Student: The target is an MCR_0457 family protein from Moraxellaceae: MLQVISEMCPPMLNAKQRTNFAKAYNTELQNLMPTISEPKAAVQYLSTQTDYQQILNDTRQWLLSFPKADNQQMCFELAESGMGE

The starting nanobody, numbered sequentially along its chain, is: EVQLAESGGGLVEPGGSLRLSCAASGRTDGIEAMGWGRQAPGKQRELVATIFLFGSKMYVDSVKGRFTISRDNAKNTVYLQMNSLKPEDTAVYYCNARWDGFGGDSGESWGQGTQVTVSS

This is the structural model for those sequences.
């Protein structure tokens, strides 16, 4: 899910919001992988695996089943949470 | 394995209210969202509401303004406050949890369901 959000949100954001979004993304990724020393590298490896790609596709379809305005608001809220960091 | 336990269903008059609860137990690490779907007889299961780990909430248009999703401080229990209930809301309501997929686990799990009946 977090990876699908990282694909969907940046095109909806301005440059400042994208910087704050990147901070929020890193925080949430660390929360999901607290024992992994390099979470981004782990995700990069998983992105080459077919079963993980299917999970991302299913999640993408699920998020798209909600109104576009709700998805945009989610992206703004996540970027806003990164402002205080 | 995760276990999702729904409760709070029942019979209610139109315009009434119900509060559903879903407790997650077992392997809850990596859950990024929890929420609710519903299935009326003879229909496909549809999404109702979701709450993300980071606190954002989403609703389908048919329940906006009437239903509110929330979560406890431990983030293991989600609630669906259903107000202004209509006969069209009659369905089995299922708790849903979605994972990040980082551990190779499936991306989604559903509970056993709780019946909500809105009788005109």
């Amino acid at each position: 899910m977090l990876q699908v959000i990282s694909e969907m949100c940046p095109p909806m954001l301005n440059a400042k919001q994208r910087t704050n979004f990147a901070k929020a993304y890193n925080t949430e990724l660390q929360n999901l992988m607290p024992t992994i020393s390099e979470p981004k590298a782990a995700v990069q490896y998983l992105s080459t695996q077919t079963d993980y790609q299917q999970i991302l596709n299913d999640t993408r379809q699920w998020l798209l089943s909600f109104p576009k305005a709700d998805n945009q608001q989610m992206c703004f809220e996540l970027a806003e949470s990164g402002m205080g960091e | 394995e995760v276990q999702l336990a729904e409760s709070g269903g029942g019979l209610v008059e139109p315009g009434g209210s119900l509060r559903l609860s879903c407790a997650a137990s077992g392997r809850t690490d990596g859950i990024e969202a929890m929420g609710w779907g519903r299935q009326a007889p003879g229909k496909q299961r549809e999404l109702v509401a979701t709450i993300f780990l980071f606190g954002s909430k989403m609703y389908v248009d048919s329940v906006k303004g009437r239903f509110t999703i929330s979560r406890d401080n431990a983030k293991n229990t989600v609630y669906l406050q259903m107000n202004s209930l209509k006969p069209e809301d009659t369905a089995v309501y299922y708790c849903n949890a979605r994972w990040d997929g980082f551990g190779g686990d499936s991306g989604e799990s559903w509970g056993q369901g709780t019946q909500v009946t809105v009788s005109s």

The structures and outcomes here all come from structure prediction, with no binding measured.

What does F102Y/G103Y in CDR3 do?

Tutor: Predicted binding is about the same, so the starting design stays. Phe102 packs against the target's Leu32 and Met33, and tyrosine extends that to Leu29, Val43 and Leu46. Gly103 has no steady contact, whereas Tyr103 hydrogen-bonds to the target's Leu32 backbone. These additions bring no net gain.

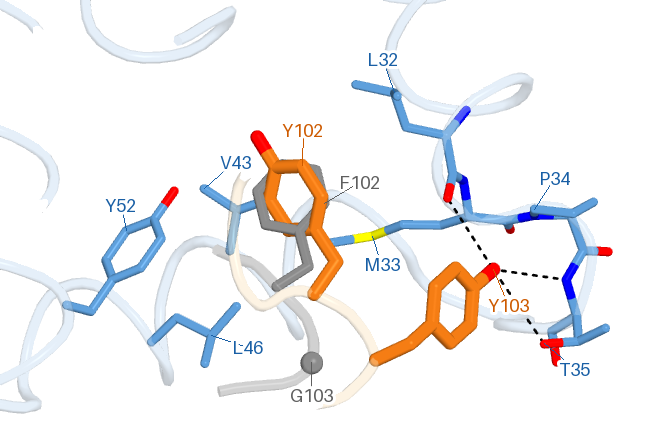
F102Y/G103Y near target Leu32, Met33 and Leu46, with old side chains gray, new ones orange and target residues blue. Here and below, any dashes link polar atoms that lie close in one sampled model; the discussion ignores those that don't recur across predictions.

Student: What about L53K in CDR2?

Tutor: It is expected to enhance affinity and becomes the best design so far. Leu53 only grazes the target's Glu28 and Leu32, while lysine forms a salt bridge with Glu28. The binder's Tyr59 and Val60 also gain contacts with target Asp70 and Phe66, respectively. However, its Glu32 loses backbone hydrogen bonds to target Met1 and Leu2 and sits near the like-charged Glu28, so the salt bridge may be only part of the explanation.

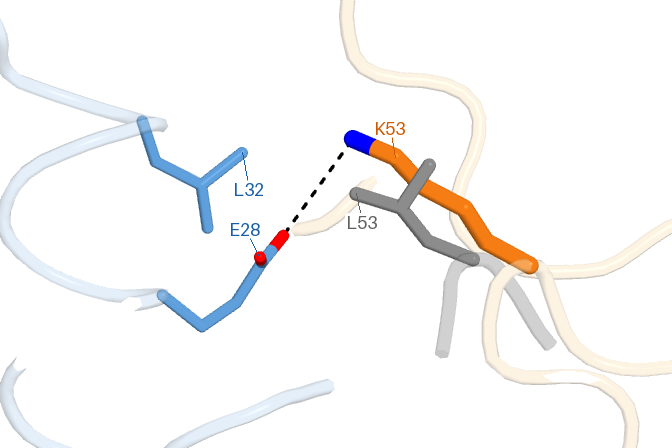
L53K beside target Glu28 and Leu32.

Student: And adding G103Y alone?

Tutor: Predicted binding is far weaker, so Gly103 stays. The variant has no reliable docked arrangement, leaving no contacts to compare. The same tyrosine was tolerated alongside Tyr102 and Leu53, which suggests that its effect depends on the surrounding sequence.

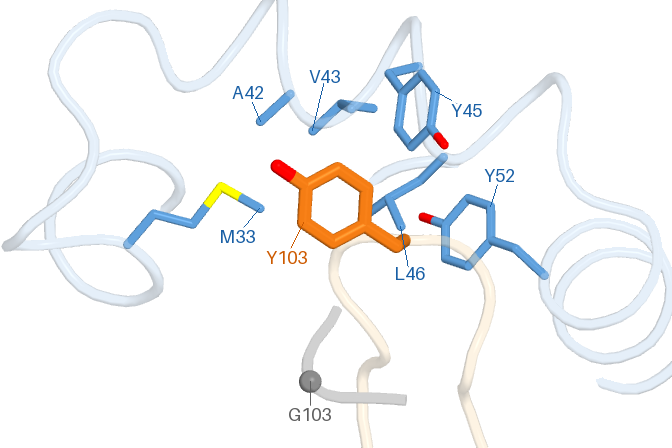
G103Y overlaid on the earlier design's pose, near target Met33, Val43 and Leu46.

Student: How does G30R/F102Y/G103Y fare?

Tutor: Predicted binding is stronger, and all three substitutions are carried forward. Position 30 in CDR1 makes no steady contact as either residue. In the Lys53 design, Phe102 already reaches a broad hydrophobic patch on the target; Tyr102 keeps Leu32, Met33, Leu46 and Tyr52 but loses Leu29 and Val43. Tyr103 just brushes target Ile36. These contacts don't explain the gain, and no single substitution can take the credit.

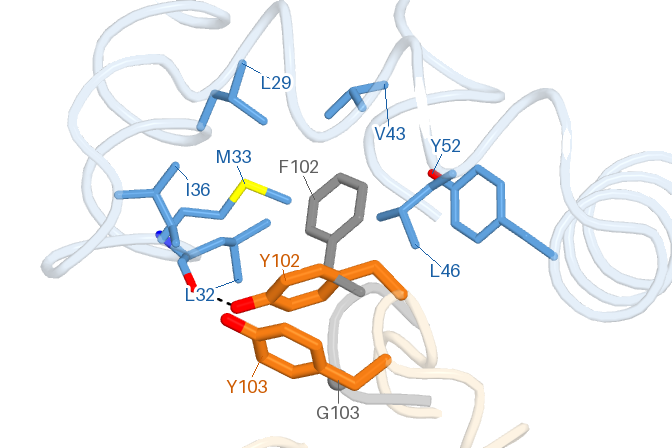
F102Y and G103Y near target Leu32, Met33, Ile36 and Tyr52.

Student: What happens with T50A/M58L in CDR2?

Tutor: The pair is expected to reduce affinity sharply and is dropped, with no dependable pose emerging. Thr50 lies against the target's Trp62 and Phe66, and Met58 against its Phe66, Asp70, Asn71 and Met74. Alanine may leave a gap, or branched leucine may fit less well than flexible methionine.

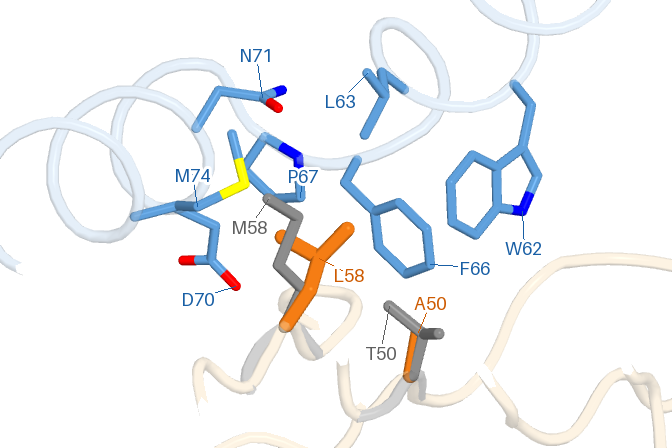
T50A/M58L overlaid on the earlier design's pose, near target Trp62, Phe66 and Met74.

Student: And S56T/R98K?

Tutor: Predicted binding is much weaker, so neither is kept. The complex cannot be placed with confidence. Ser56 in CDR2 touches the target's Met74 and hydrogen-bonds to its Glu77, while Arg98 in CDR3 rests on its Trp62. Threonine's extra methyl could crowd the site, and lysine lacks the flat guanidinium group that suits an aromatic ring. Either could be responsible.

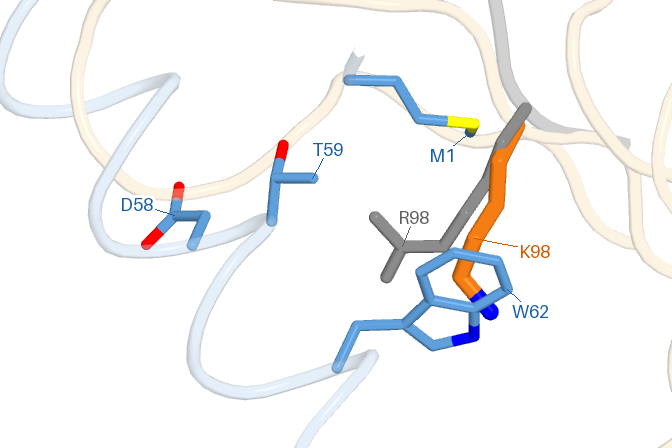
R98K overlaid on the earlier design's pose, near target Thr59 and Trp62.

Student: What does K53S do?

Tutor: Predicted binding is essentially unchanged, and Lys53 stays. In the best design so far, that lysine no longer makes a steady contact, so there is no salt bridge to lose. Serine lightly touches the target's Glu28. The binder's Glu32 moves away from Glu28 and bonds to the target's Leu2 backbone, while the binder's Asp100 loses its own bond there.

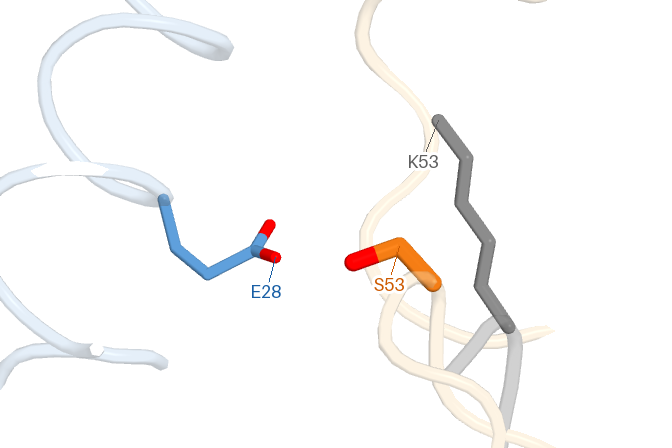
K53S beside target Glu28.

Student: And K53S/S106G together?

Tutor: This variant is expected to enhance affinity, making it the best design so far. Ser53 again skims the target's Glu28. In CDR3, Ser106 packs against target Ile55; glycine scarcely reaches it, and the binder's Asp100 now packs there. The binder's Glu32 recovers backbone hydrogen bonds to target Met1 and Leu2. Since K53S alone was neutral, the gain points to Gly106 or the pairing, perhaps because glycine lets the loop settle differently.

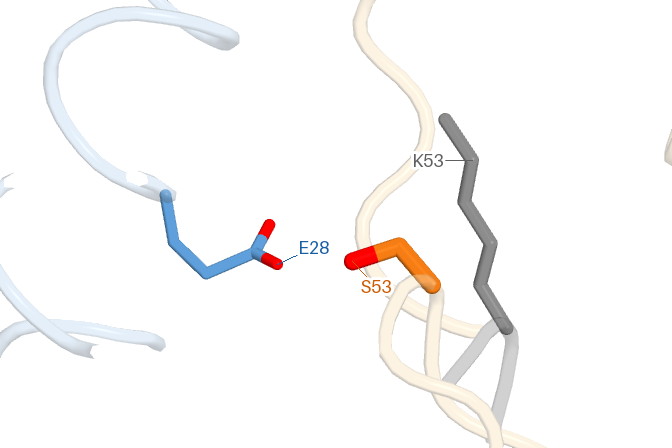
The K53S substitution of this variant, beside target Glu28.

Student: What about M58Y/Y102W/Y103V?

Tutor: Predicted binding is far weaker, and the variant is set aside. Tyr58 adds contact with the target's Met74 and a hydrogen bond to its Asn71, but CDR3 gives up a lot. Tyr102 now bonds to the target's Leu2 backbone and packs on Leu29, Leu32, Met33, Val43 and Leu46; tryptophan loses the bond, Leu29 and Val43. Tyr103 packs on target Met33 and Ile36 and hydrogen-bonds to Thr35, whereas valine merely grazes Leu46. Those losses plausibly outweigh any gain at 58.

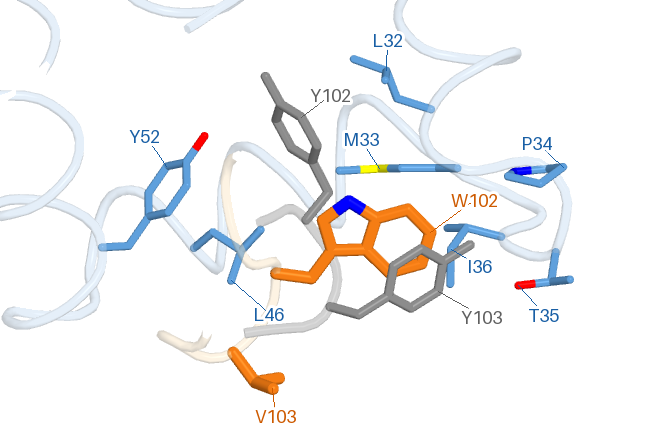
Y102W and Y103V near target Met33, Thr35, Ile36 and Leu46.

Student: How does R98Y/D100E/Y102V do?

Tutor: It is expected to reduce affinity greatly and is not adopted. No trustworthy pose results. Besides replacing the Arg98 and Tyr102 contacts, it lengthens Asp100, which hydrogen-bonds to the target's Met1 backbone and Thr59 and packs on Met1 and Ile55. Glutamate may overshoot those partners, and valine is probably too short to cover tyrosine's patch, but the effects can't be separated.

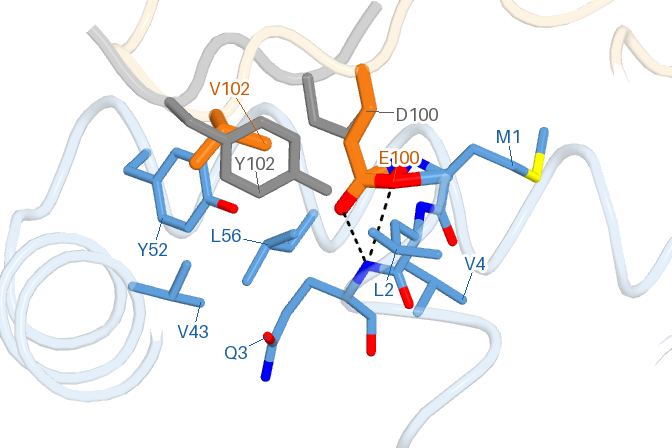
D100E and Y102V near target Met1, Leu2 and Val43.

Student: And R98W by itself?

Tutor: Predicted binding is much weaker, so Arg98 remains. Its packing against the target's Trp62 gives way to an uncertain pose. An aromatic neighbor on the target does not guarantee that another ring will fit; arginine's reach, flexibility or charge may be needed here.

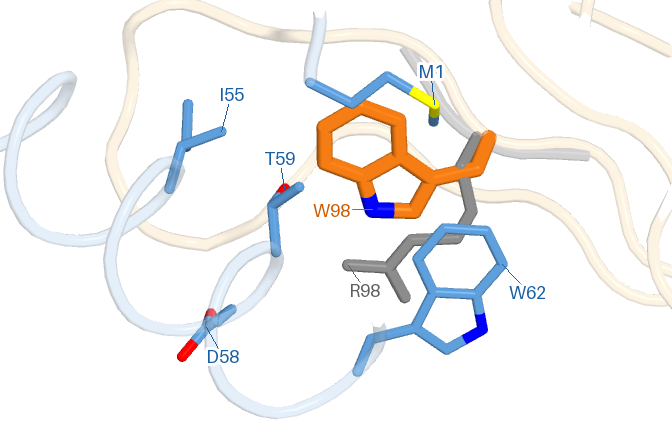
R98W overlaid on the earlier design's pose, near target Met1, Asp58 and Trp62.

Student: What does F52M/D100N do?

Tutor: The pair is expected to reduce affinity and is left behind. Phe52 in CDR2 nestles among the target's Met1, Ile5, Trp62, Leu63 and Met74, and methionine loses Ile5 and Leu63. Asn100 holds none of aspartate's contacts steadily. Poorer filling of the hydrophobic site and the lost hydrogen bonds could both contribute.

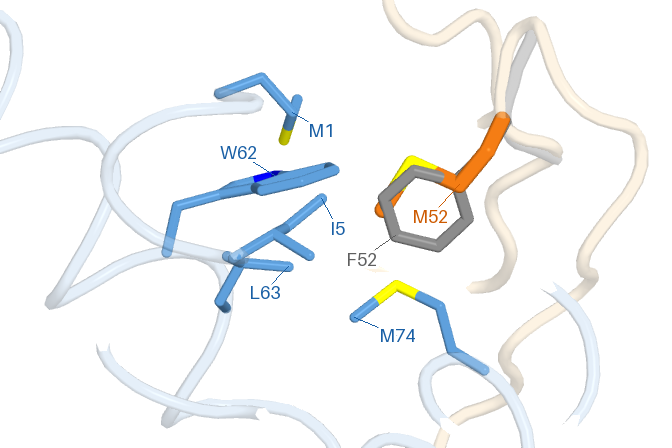
F52M among target Met1, Ile5, Trp62, Leu63 and Met74.

Student: And F52W/F54S/D100N?

Tutor: Predicted binding is far weaker, and the best design so far stands. The variant has no well-defined placement. Phe54 in CDR2 covers the target's Ile5, Glu28, Met74 and Leu78, a largely nonpolar surface that little serine is unlikely to cover. Tryptophan may crowd position 52, and Asn100 removes a charge, so the cause remains open.

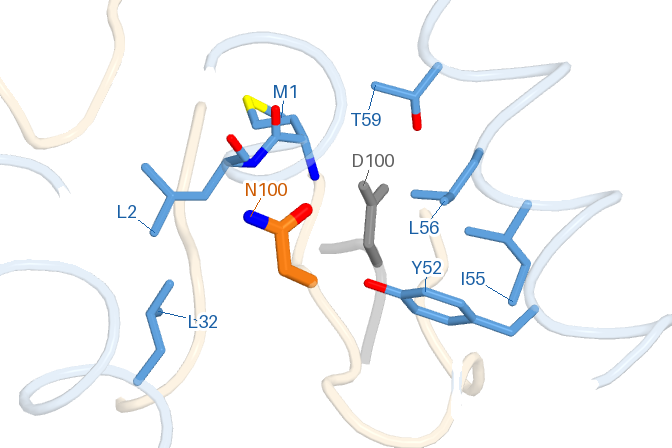
D100N overlaid on the earlier design's pose, near target Met1, Ile55 and Thr59.

Student: What about A33V in CDR1?

Tutor: It is expected to reduce affinity, so alanine stays. Ala33 packs against the target's Met1, and valine keeps that contact and adds Trp62. Yet the binder's Asp100 stops packing on Met1, suggesting that the extra bulk disturbs a tight fit around the start of the target chain.

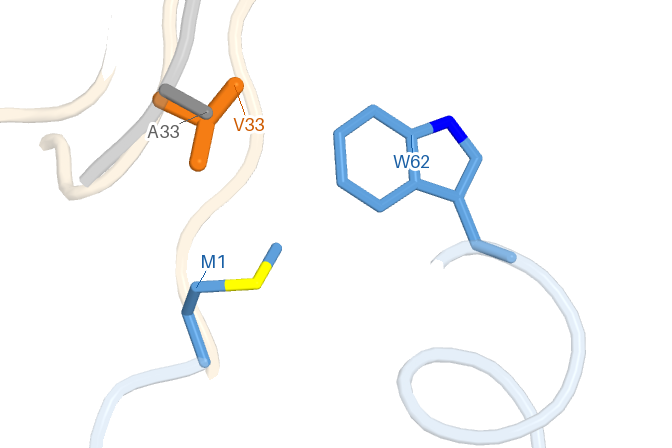
A33V beside target Met1 and Trp62.

Student: How does F54R/R98H fare?

Tutor: Predicted binding is much weaker, and both substitutions are discarded. No convincing pose is found. Arg54 might reach the target's Glu28, but it would put a charge where phenylalanine covers Ile5, Met74 and Leu78. His98 is shorter than arginine and mostly uncharged, so it may meet target Trp62 poorly. Either could drive the loss.

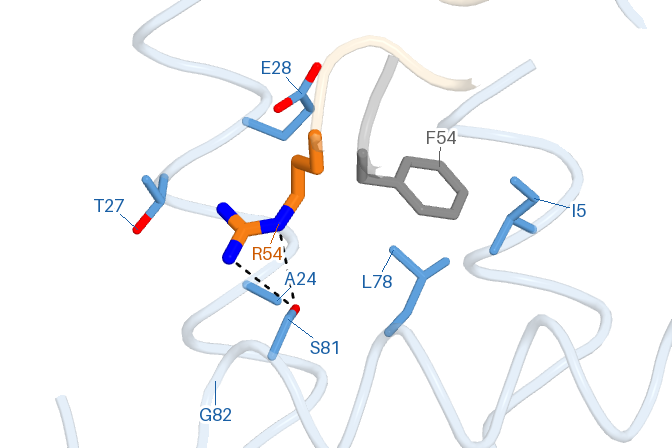
F54R overlaid on the earlier design's pose, near target Ile5, Glu28 and Leu78.

Student: And Y59L/D100N?

Tutor: Predicted binding is weaker, so the variant is not kept. Tyr59 in CDR2 makes a backbone hydrogen bond to the target's Asp70, while leucine only brushes Pro67 and Asp70. Asn100 loses aspartate's contacts and just grazes target Leu32, and the binder's Tyr102 loses its bond to target Leu2. Every variant with Asn100 does worse, which suggests aspartate matters, though that substitution never appears alone.

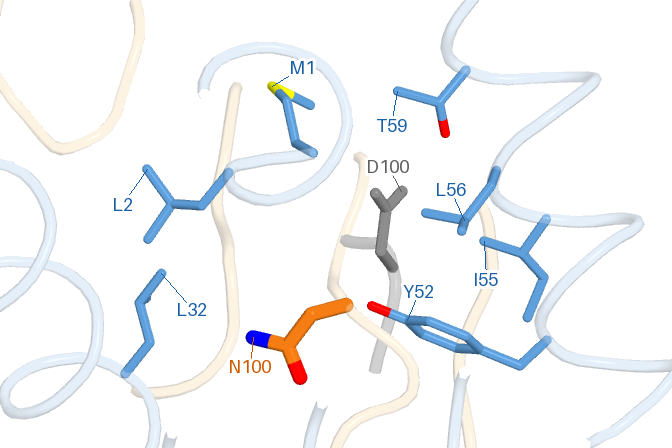
D100N near target Met1, Leu2, Leu32 and Thr59.

Student: Which design is best overall?

Tutor: The one carrying G30R/L53S/F102Y/G103Y/S106G. Its predicted binding is far stronger than the starting design's, and its modelled interface is confident.

Its sequence is: EVQLAESGGGLVEPGGSLRLSCAASGRTDRIEAMGWGRQAPGKQRELVATIFSFGSKMYVDSVKGRFTISRDNAKNTVYLQMNSLKPEDTAVYYCNARWDGYYGDGGESWGQGTQVTVSS

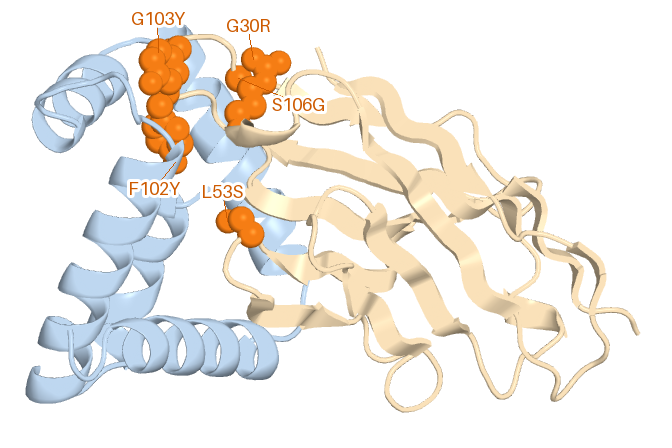
The final complex, with the target pale blue, the binder pale orange and side chains that differ from the start as orange spheres.

Student: What does this target want from a binder?

Tutor: The predictions favor closely fitted hydrophobic packing supported by hydrogen bonds. In CDR2, they favor phenylalanines at 52 and 54 over the target's Ile5 and Met74. The binder's Leu47, Thr50, Met58 and Val60 cover target Phe66, with polar support from Ser56 to target Glu77 and from Tyr59 and Lys64 to target Asp70.

Around the target's Met1, they favor a small Ala33 and hydrogen bonds from the binder's Glu32 and Asp100, with Arg98 against target Trp62. In CDR3, Tyr102 supplies a ring for the target's patch from Leu29 to Leu46 and a bond to its Leu2, while Tyr103 reaches its Met33, Thr35 and Ile36. Glycine suits 106, at least alongside Ser53, and position 53 needs no charge.

Avoid valine at 33, tryptophan at 98, and adding Tyr103 on its own beside Phe102. Replacing either CDR2 phenylalanine or Asp100 also looks risky, although that evidence comes from combined substitutions. Extra contacts alone do not ensure stronger predicted binding, so judge each side chain together with its neighbors.